Client: A phenylalanine on a target loop lies against two of my binder's helices. The target is an FHA domain-containing protein from Prevotellaceae.

Target sequence: MKRVRCPKCDYYLTFDETKYTDGQSLVFQCPACNKQFGIKLGVSKLKDKQQDDTPDEQAATNYGELVVIENVFHYKQVIPLQLGINVIGRYQKGNDINCPIETTDPSVDMTHCRIQVSKDKRGGLKYELSDGPSFTGTFVHNEILGDRERRIIYDGTLFTIGATSLILRTPHAEEE

Starting binder: QIERYRRNLSEKELDARARKIFKSMKKRYGGADKFTLDDIDATVEKYFGSRDVADDINEKVKRLKRQQ

A model of the two together, with the target as the first chain:
């Protein structure tokens, strides 16, 4: 099951994504405001893929990845993380950041937020999310991050920038 | 097709977003007295467009400016 956000009133709808295939456009009607809108199913071709074409069996990533949830502004995206600082923001030609999101979401800044990936004492990975700074803020569990806050996040943590939500996926090959 | 829905943002979440916008505007313009209500309108339009929450956020940001 996946959520989709109404572009007019921000209501969330759910649907069974397993009934559809990549490249398919779905049209919804918001039950709260009657706005008809579509989303783009599939994975964006913006980034060089590190995975096979098949639905993901565990792709080998060294430092984890971000899943950008599809909405009316963009397709689903999977963006690999690097050790050190990962700058996350809206892709624009000339915007040289390491976690670009291909989106037309105007509320996502070009350098909206950052994730620092570091090794802990046991050789595992620690992920610290912070605001970029951004104009609209960075949210975890509906709570805005403070200006200088570094929030430790974990596998499966959902965070939101503008109208775009992302999920952290940590490497599977290091531990269960 | 799909009948499930819920309201997306609570008053607390709208307040947090409005406070962030106001803070960002203060930083960009150099103080609350350095931007107008028209600047707030333009800013909210830019980031939220014609979304229903835009009016709520706009009103909250304007209220914050008046409290200065």
């Amino acid at each position: 099951m996946k959520r989709v956000r109404c572009p007019k009133c921000d209501y969330y709808l759910t649907f069974d994504e397993t009934k559809y295939t990549d490249g398919q456009s779905l049209v919804f009607q918001c039950p709260a405001c009657n706005k008809q809108f579509g989303i783009k199913l599939g994975v964006s071709k913006l980034k060089d893929k590190q995975q096979d074409d098949t639905p993901d069996e565990q792709a080998a990533t060294n430092y984890g990845e971000l899943v950008v949830i599809e909405n009316v502004f963009h397709y689903k995206q999977v963006i690999p993380l690097q050790l050190g600082i990962n700058v996350i923001g809206r892709y624009q030609k000339g915007n040289d950041i390491n976690c670009p999101i291909e989106t037309t979401d105007p509320s996502v800044d070009m350098t909206h937020c950052r994730i620092q990936v570091s090794k802990d004492k046991r050789g595992g990975l620690k992920y610290e999310l912070s605001d970029g700074p951004s104009f609209t803020g960075t949210f975890v569990h509906n709570e805005i991050l403070g200006d200088r806050e570094r929030r430790i996040i974990y596998d499966g943590t959902l965070f939101t920038i503008g109208a775009t939500s992302l999920i952290l996926r940590t490497p599977h090959a290091e531990e269960e | 097709q799909i009948e499930r829905y819920r309201r997306n943002l609570s008053e607390k979440e709208l307040d947090a977003r409005a406070r962030k916008i106001f803070k960002s505007m203060k930083k960009r313009y150099g103080g609350a007295d350095k931007f107008t209500l028209d600047d707030i309108d333009a800013t909210v339009e830019k980031y939220f467009g014609s979304r229903d929450v835009a009016d709520d956020i706009n009103e909250k940001v304007k209220r914050l400016k008046r409290q200065q």

Consultant: That is target F135, surrounded by binder K20, I21, S24, M25 and R28 from helix 1, and T43 and Y47 from helix 2. Nearby, binder K20 forms salt bridges with target D131 and D147. All the structures and binding outcomes here are computed rather than measured.

Client: Would you keep the R51F variant or drop it?

Consultant: Keep it; predicted binding improves. In this binder loop, arginine pairs with target D10 but sits near the like charge of target R5. With phenylalanine the pose shifts, and the ring rests against target F73, P106, S107 and A163. Binder D52 lets go of target K8, while binder R17 gains a hydrogen bond to the target G162 backbone. Covering that largely nonpolar patch probably outweighs the lost charge pairs. This variant becomes the incumbent, the design the next trial builds on.

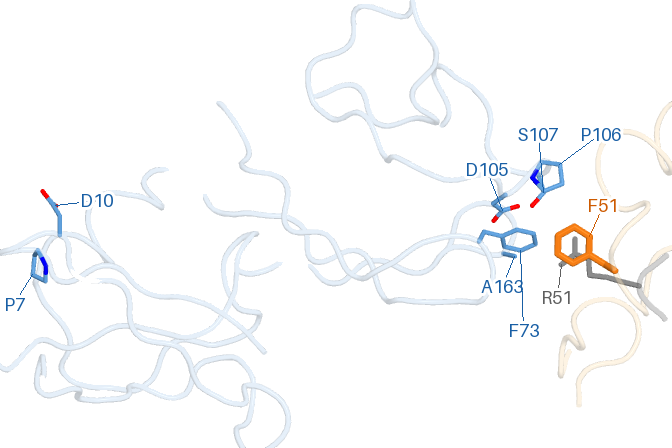
R51F, with the old side chain gray, the new one orange, and target residues including D10, F73, P106, S107 and A163 blue. In every panel, a dashed line is a polar contact in that particular model; the text goes by what most predictions agree on, which may be fewer bonds.

Client: If S24Y went into the binder, would the complex be more or less stable?

Consultant: Far less stable, by prediction. Binder S24 tucks against target F135 and hydrogen-bonds to its backbone. The tyrosine variant has no reliable placement on the target, perhaps because a large ring cannot fit where helix 1 comes so close. The incumbent stays.

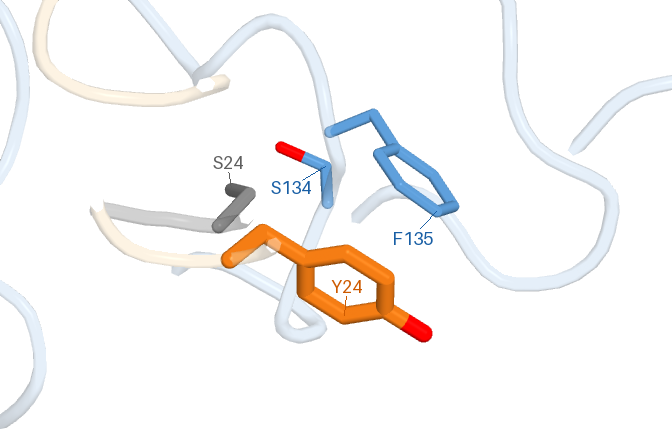
S24Y beside target S134 and F135.

Client: Is S24V/R28A/F51R going to bind the target worse?

Consultant: Yes, far worse in the model. It removes the serine's hydrogen bond, trims binder R28 where it meets target F135, and takes the ring off the patch around target P106. No trustworthy pose emerges, so I cannot divide the blame, though arginine at 51 is already the less favored choice.

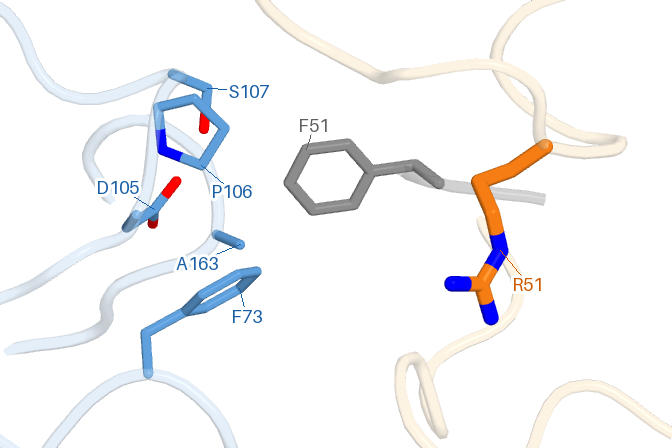
F51R, with the variant laid onto the incumbent's pose, near target F73, P106, S107 and A163.

Client: Quick question: does F48Y make the binder bind better?

Consultant: Yes, predicted binding goes up. On helix 2, phenylalanine touches target S107 and T136. Tyrosine keeps only T136, and binder F51 loses contact with target F73, so the contacts don't explain the gain. F48Y joins R51F in the incumbent.

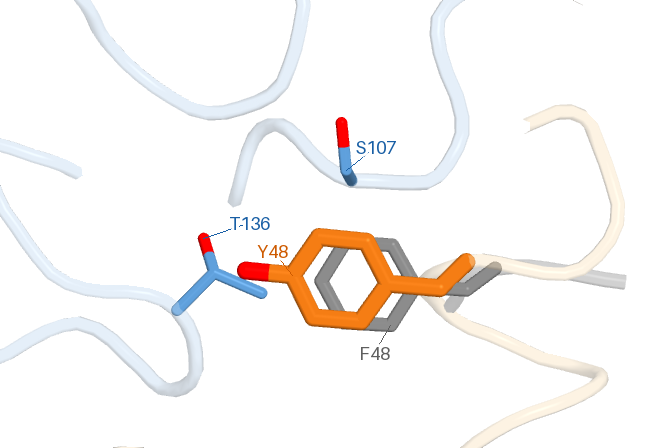
F48Y beside target S107 and T136.

Client: Is Y47T something I'd regret ordering?

Consultant: Probably; binding is expected to get worse. Binder Y47 reaches from helix 2 to target F135 and T136, whereas threonine reaches only T136. The shorter side chain likely leaves part of the F135 ring uncovered. Tyrosine stays.

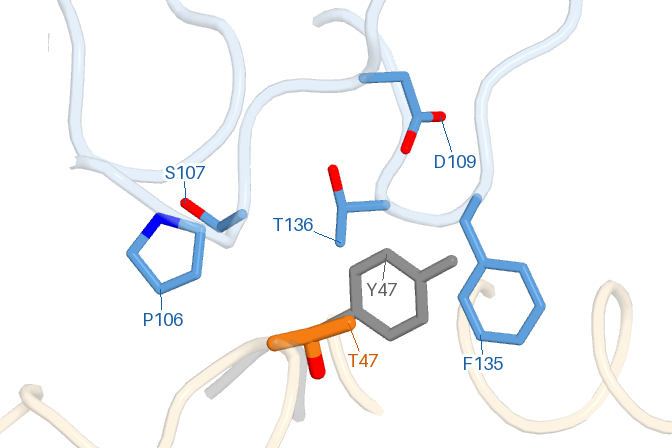
Y47T with target S107, D109, F135 and T136.

Client: Does R17Y weaken binding?

Consultant: Yes, the predicted loss is large. Binder R17, on helix 1, lies against target F139 and hydrogen-bonds to the target G162 backbone. Tyrosine yields no dependable pose. My inference is that a rigid ring cannot reproduce arginine's flexible stem and hydrogen-bonding tip, and the incumbent keeps arginine.

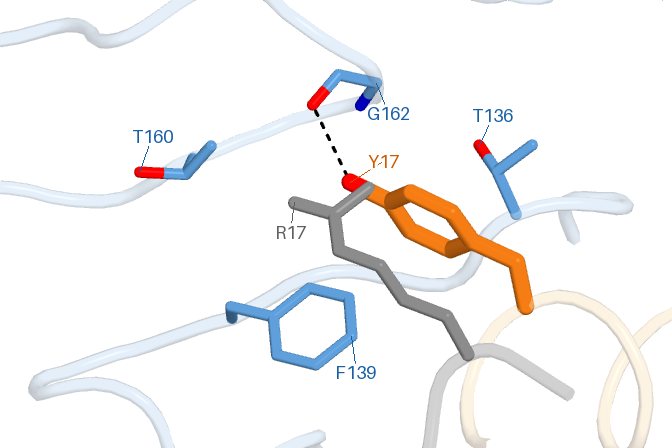
R17Y among target T136, F139, T160 and G162.

Client: Would you keep R7M/R28E/S50M or drop it?

Consultant: Keep it; computed binding improves. In the binder's loops, R7 only grazes the target while M7 settles on target A163, and position 50 trades target F73 for P106. E28 leans on target F135 as arginine does. Elsewhere, binder S24 gains a hydrogen bond to the target S134 backbone as binder K20 loses one, and binder Y47 picks up target S107. Methionine plausibly suits those nonpolar spots, but no substitution can be credited alone. All three enter the incumbent.

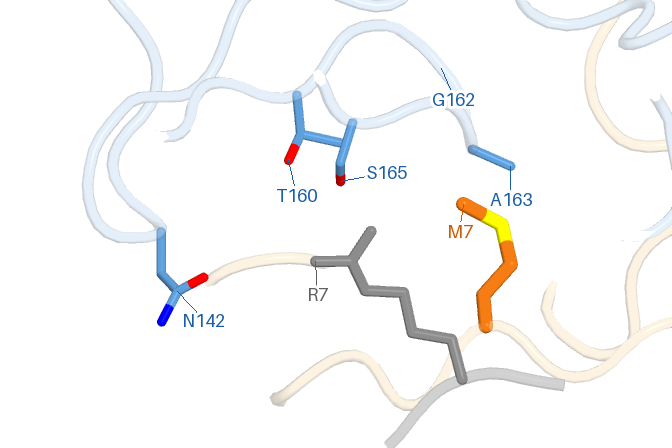
R7M near target N142, T160, G162, A163 and S165.

Client: With F51N, would the complex be more or less stable?

Consultant: Less stable, the model suggests. The incumbent's F51 covers target F73, P106, S107 and A163, while asparagine makes no lasting contact. Helix 1 contacts also rearrange, and binder K20 loses its salt bridge to target D147. A small polar amide seems a poor match for this patch, so F51 stays.

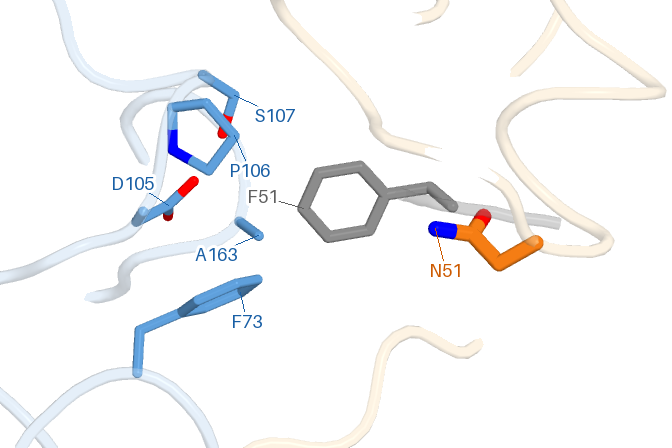
F51N with target F73, P106, S107 and A163.

Client: Is K46W going to bind worse?

Consultant: No, it is predicted to bind about equally. Lysine and tryptophan at this helix 2 position both merely brush target P106, so the added bulk apparently finds little to cover. Binder Y47 slips off target S107 at no evident cost. The incumbent is unchanged.

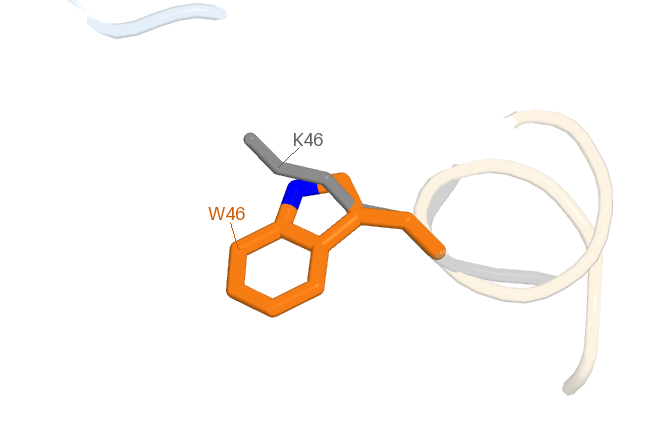
K46W, with no target residue close enough to be drawn.

Client: Does D55E make it bind better?

Consultant: No, modelled binding stays about the same. This position is on helix 3, where neither acid has a steady partner on the target, and the charge is conserved. Binder Y47 again loses target S107. The incumbent retains D55.

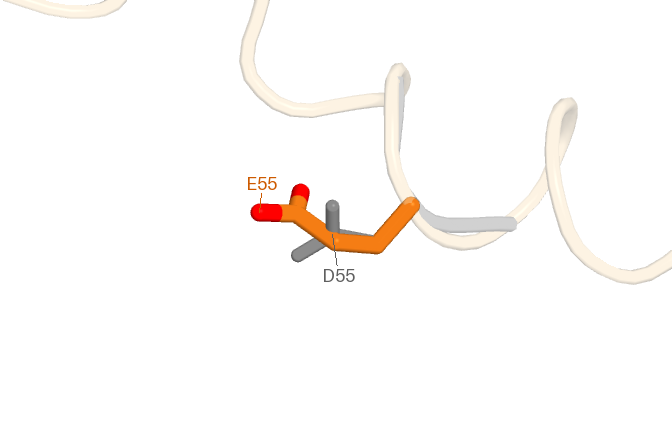
D55E, with no target residue near enough to appear.

Client: Would I regret ordering S24T/Y48I/F51V?

Consultant: Probably; predicted binding gets much worse. Binder T24 still touches target F135 but lacks serine's hydrogen bond to the target S134 backbone. Binder I48 only skims target T136, where tyrosine sits firmly, and V51 gives up the phenylalanine's patch for a faint touch on target A163. Binder Y47 also loses a hydrogen bond to target D109. Any of these losses could contribute, and none of the substitutions is carried forward.

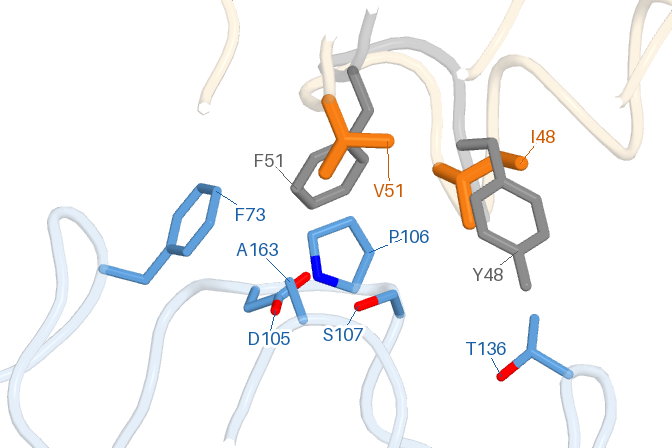
F51V and Y48I with target F73, P106, S107, T136 and A163.

Client: Does Y5E/R17P/T43S weaken binding?

Consultant: Yes, severely, according to the prediction. In the incumbent, Y5 lies on target V72 and F73, R17 engages target F139 and G162, and T43 meets target F135. The variant has no credible pose to inspect. Proline may distort helix 1, and glutamate may suit that nonpolar surface poorly, but this trial cannot separate the effects. The incumbent stands.

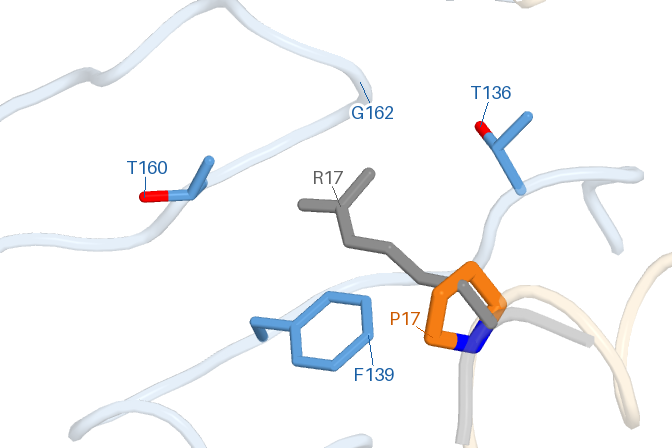
R17P, with the variant laid onto the incumbent's pose, near target T136, F139, T160 and G162.

Client: Keep or drop K20E/S24M/Y47S?

Consultant: Drop it; computed binding suffers badly. Binder K20 pairs with target D131 and D147. Glutamate keeps the packing on target T136, G137 and I144 but brings a negative charge to those acids. Binder M24 spreads over target P133, S134 and F135 without serine's hydrogen bond, and binder S47 loses the bond to target D109 and scarcely reaches the surface. Repulsion is a likely contributor, though it isn't tested alone.

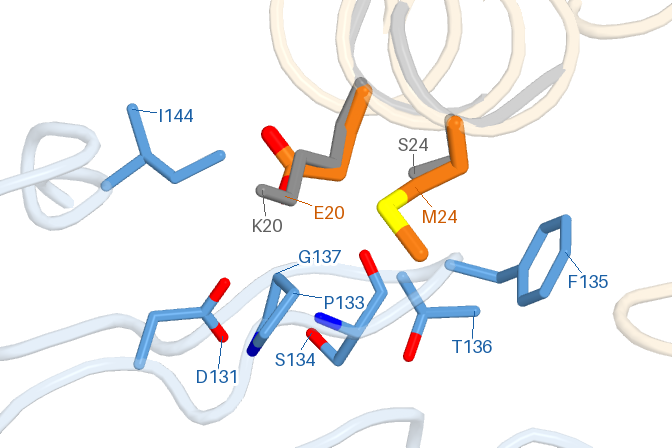
K20E and S24M, with the old binder laid onto the new pose, near target D131, P133, S134, F135 and I144.

Client: Would K27I leave the complex more or less stable?

Consultant: About equally stable, as modelled. Binder K27, on helix 1, makes only glancing contact with target P133, and isoleucine has no consistent contact. There seems little to lose here, and the incumbent stays.

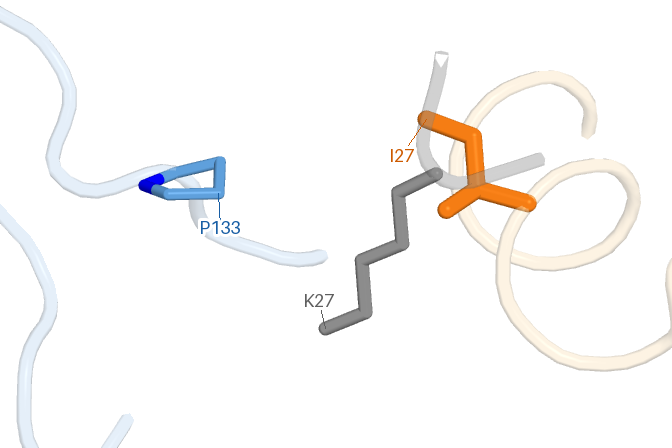
K27I near target P133.

Client: Is M7I/R17V/S24P going to bind worse?

Consultant: Yes, it is predicted to bind far worse. Binder I7, V17 and P24 still touch target A163, F139 and F135, respectively, but the hydrogen bonds from 17 and 24 to the target backbone are gone. Binder I21 also leaves target F135, and binder K20 leaves target T136. The missing bonds and a proline within helix 1 are plausible causes, neither of them isolated.

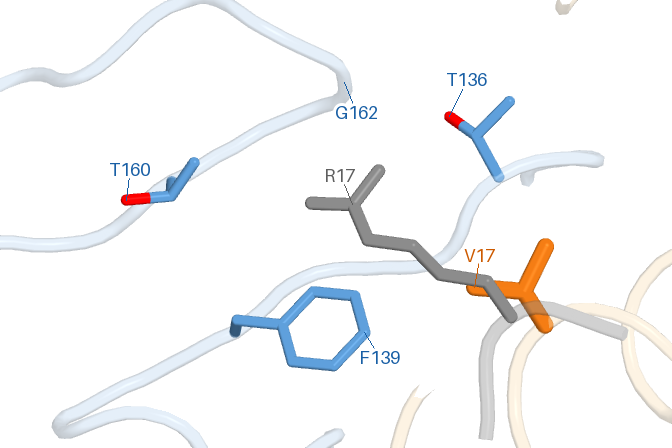
R17V among target T136, F139, T160 and G162.

Client: Which design comes out best overall?

Consultant: The incumbent carrying R7M/R28E/F48Y/S50M/R51F. It is predicted to bind far better than the start, and its interface is modelled with confidence.

Its sequence: QIERYRMNLSEKELDARARKIFKSMKKEYGGADKFTLDDIDATVEKYYGMFDVADDINEKVKRLKRQQ

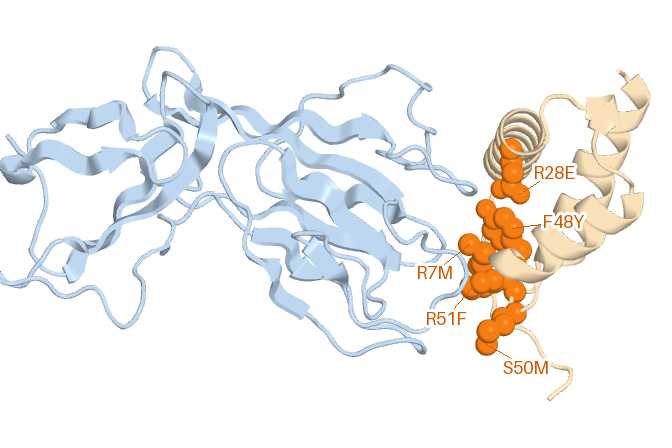
The whole final complex, with the target pale blue, the binder pale orange and the side chains that differ from the start as orange spheres.

Client: So what does this target want from a binder?

Consultant: The predictions favor enclosing target F135 with binder positions 21, 24, 28, 43 and 47. Position 24 does best as a small serine that hydrogen-bonds to the target backbone, and 47 as a tyrosine that spans target F135, T136 and D109. They also favor phenylalanine at 51 over target F73, P106 and A163, tyrosine at 48, and arginine at 17 against target F139 and G162. Lysines at 20 and 23 complement the acidic patch at target D131 and D147, though neither is tested alone. Methionines at 7 and 50 are supported only together with E28.

They disfavor tyrosine at 17 or 24, a short side chain at 47, and a polar or charged one at 51. On evidence from combined substitutions only, avoid proline in helix 1 and an acid at 20. The substitutions tried at binder positions 27, 46 and 55, at or beyond the rim of the interface, make little predicted difference.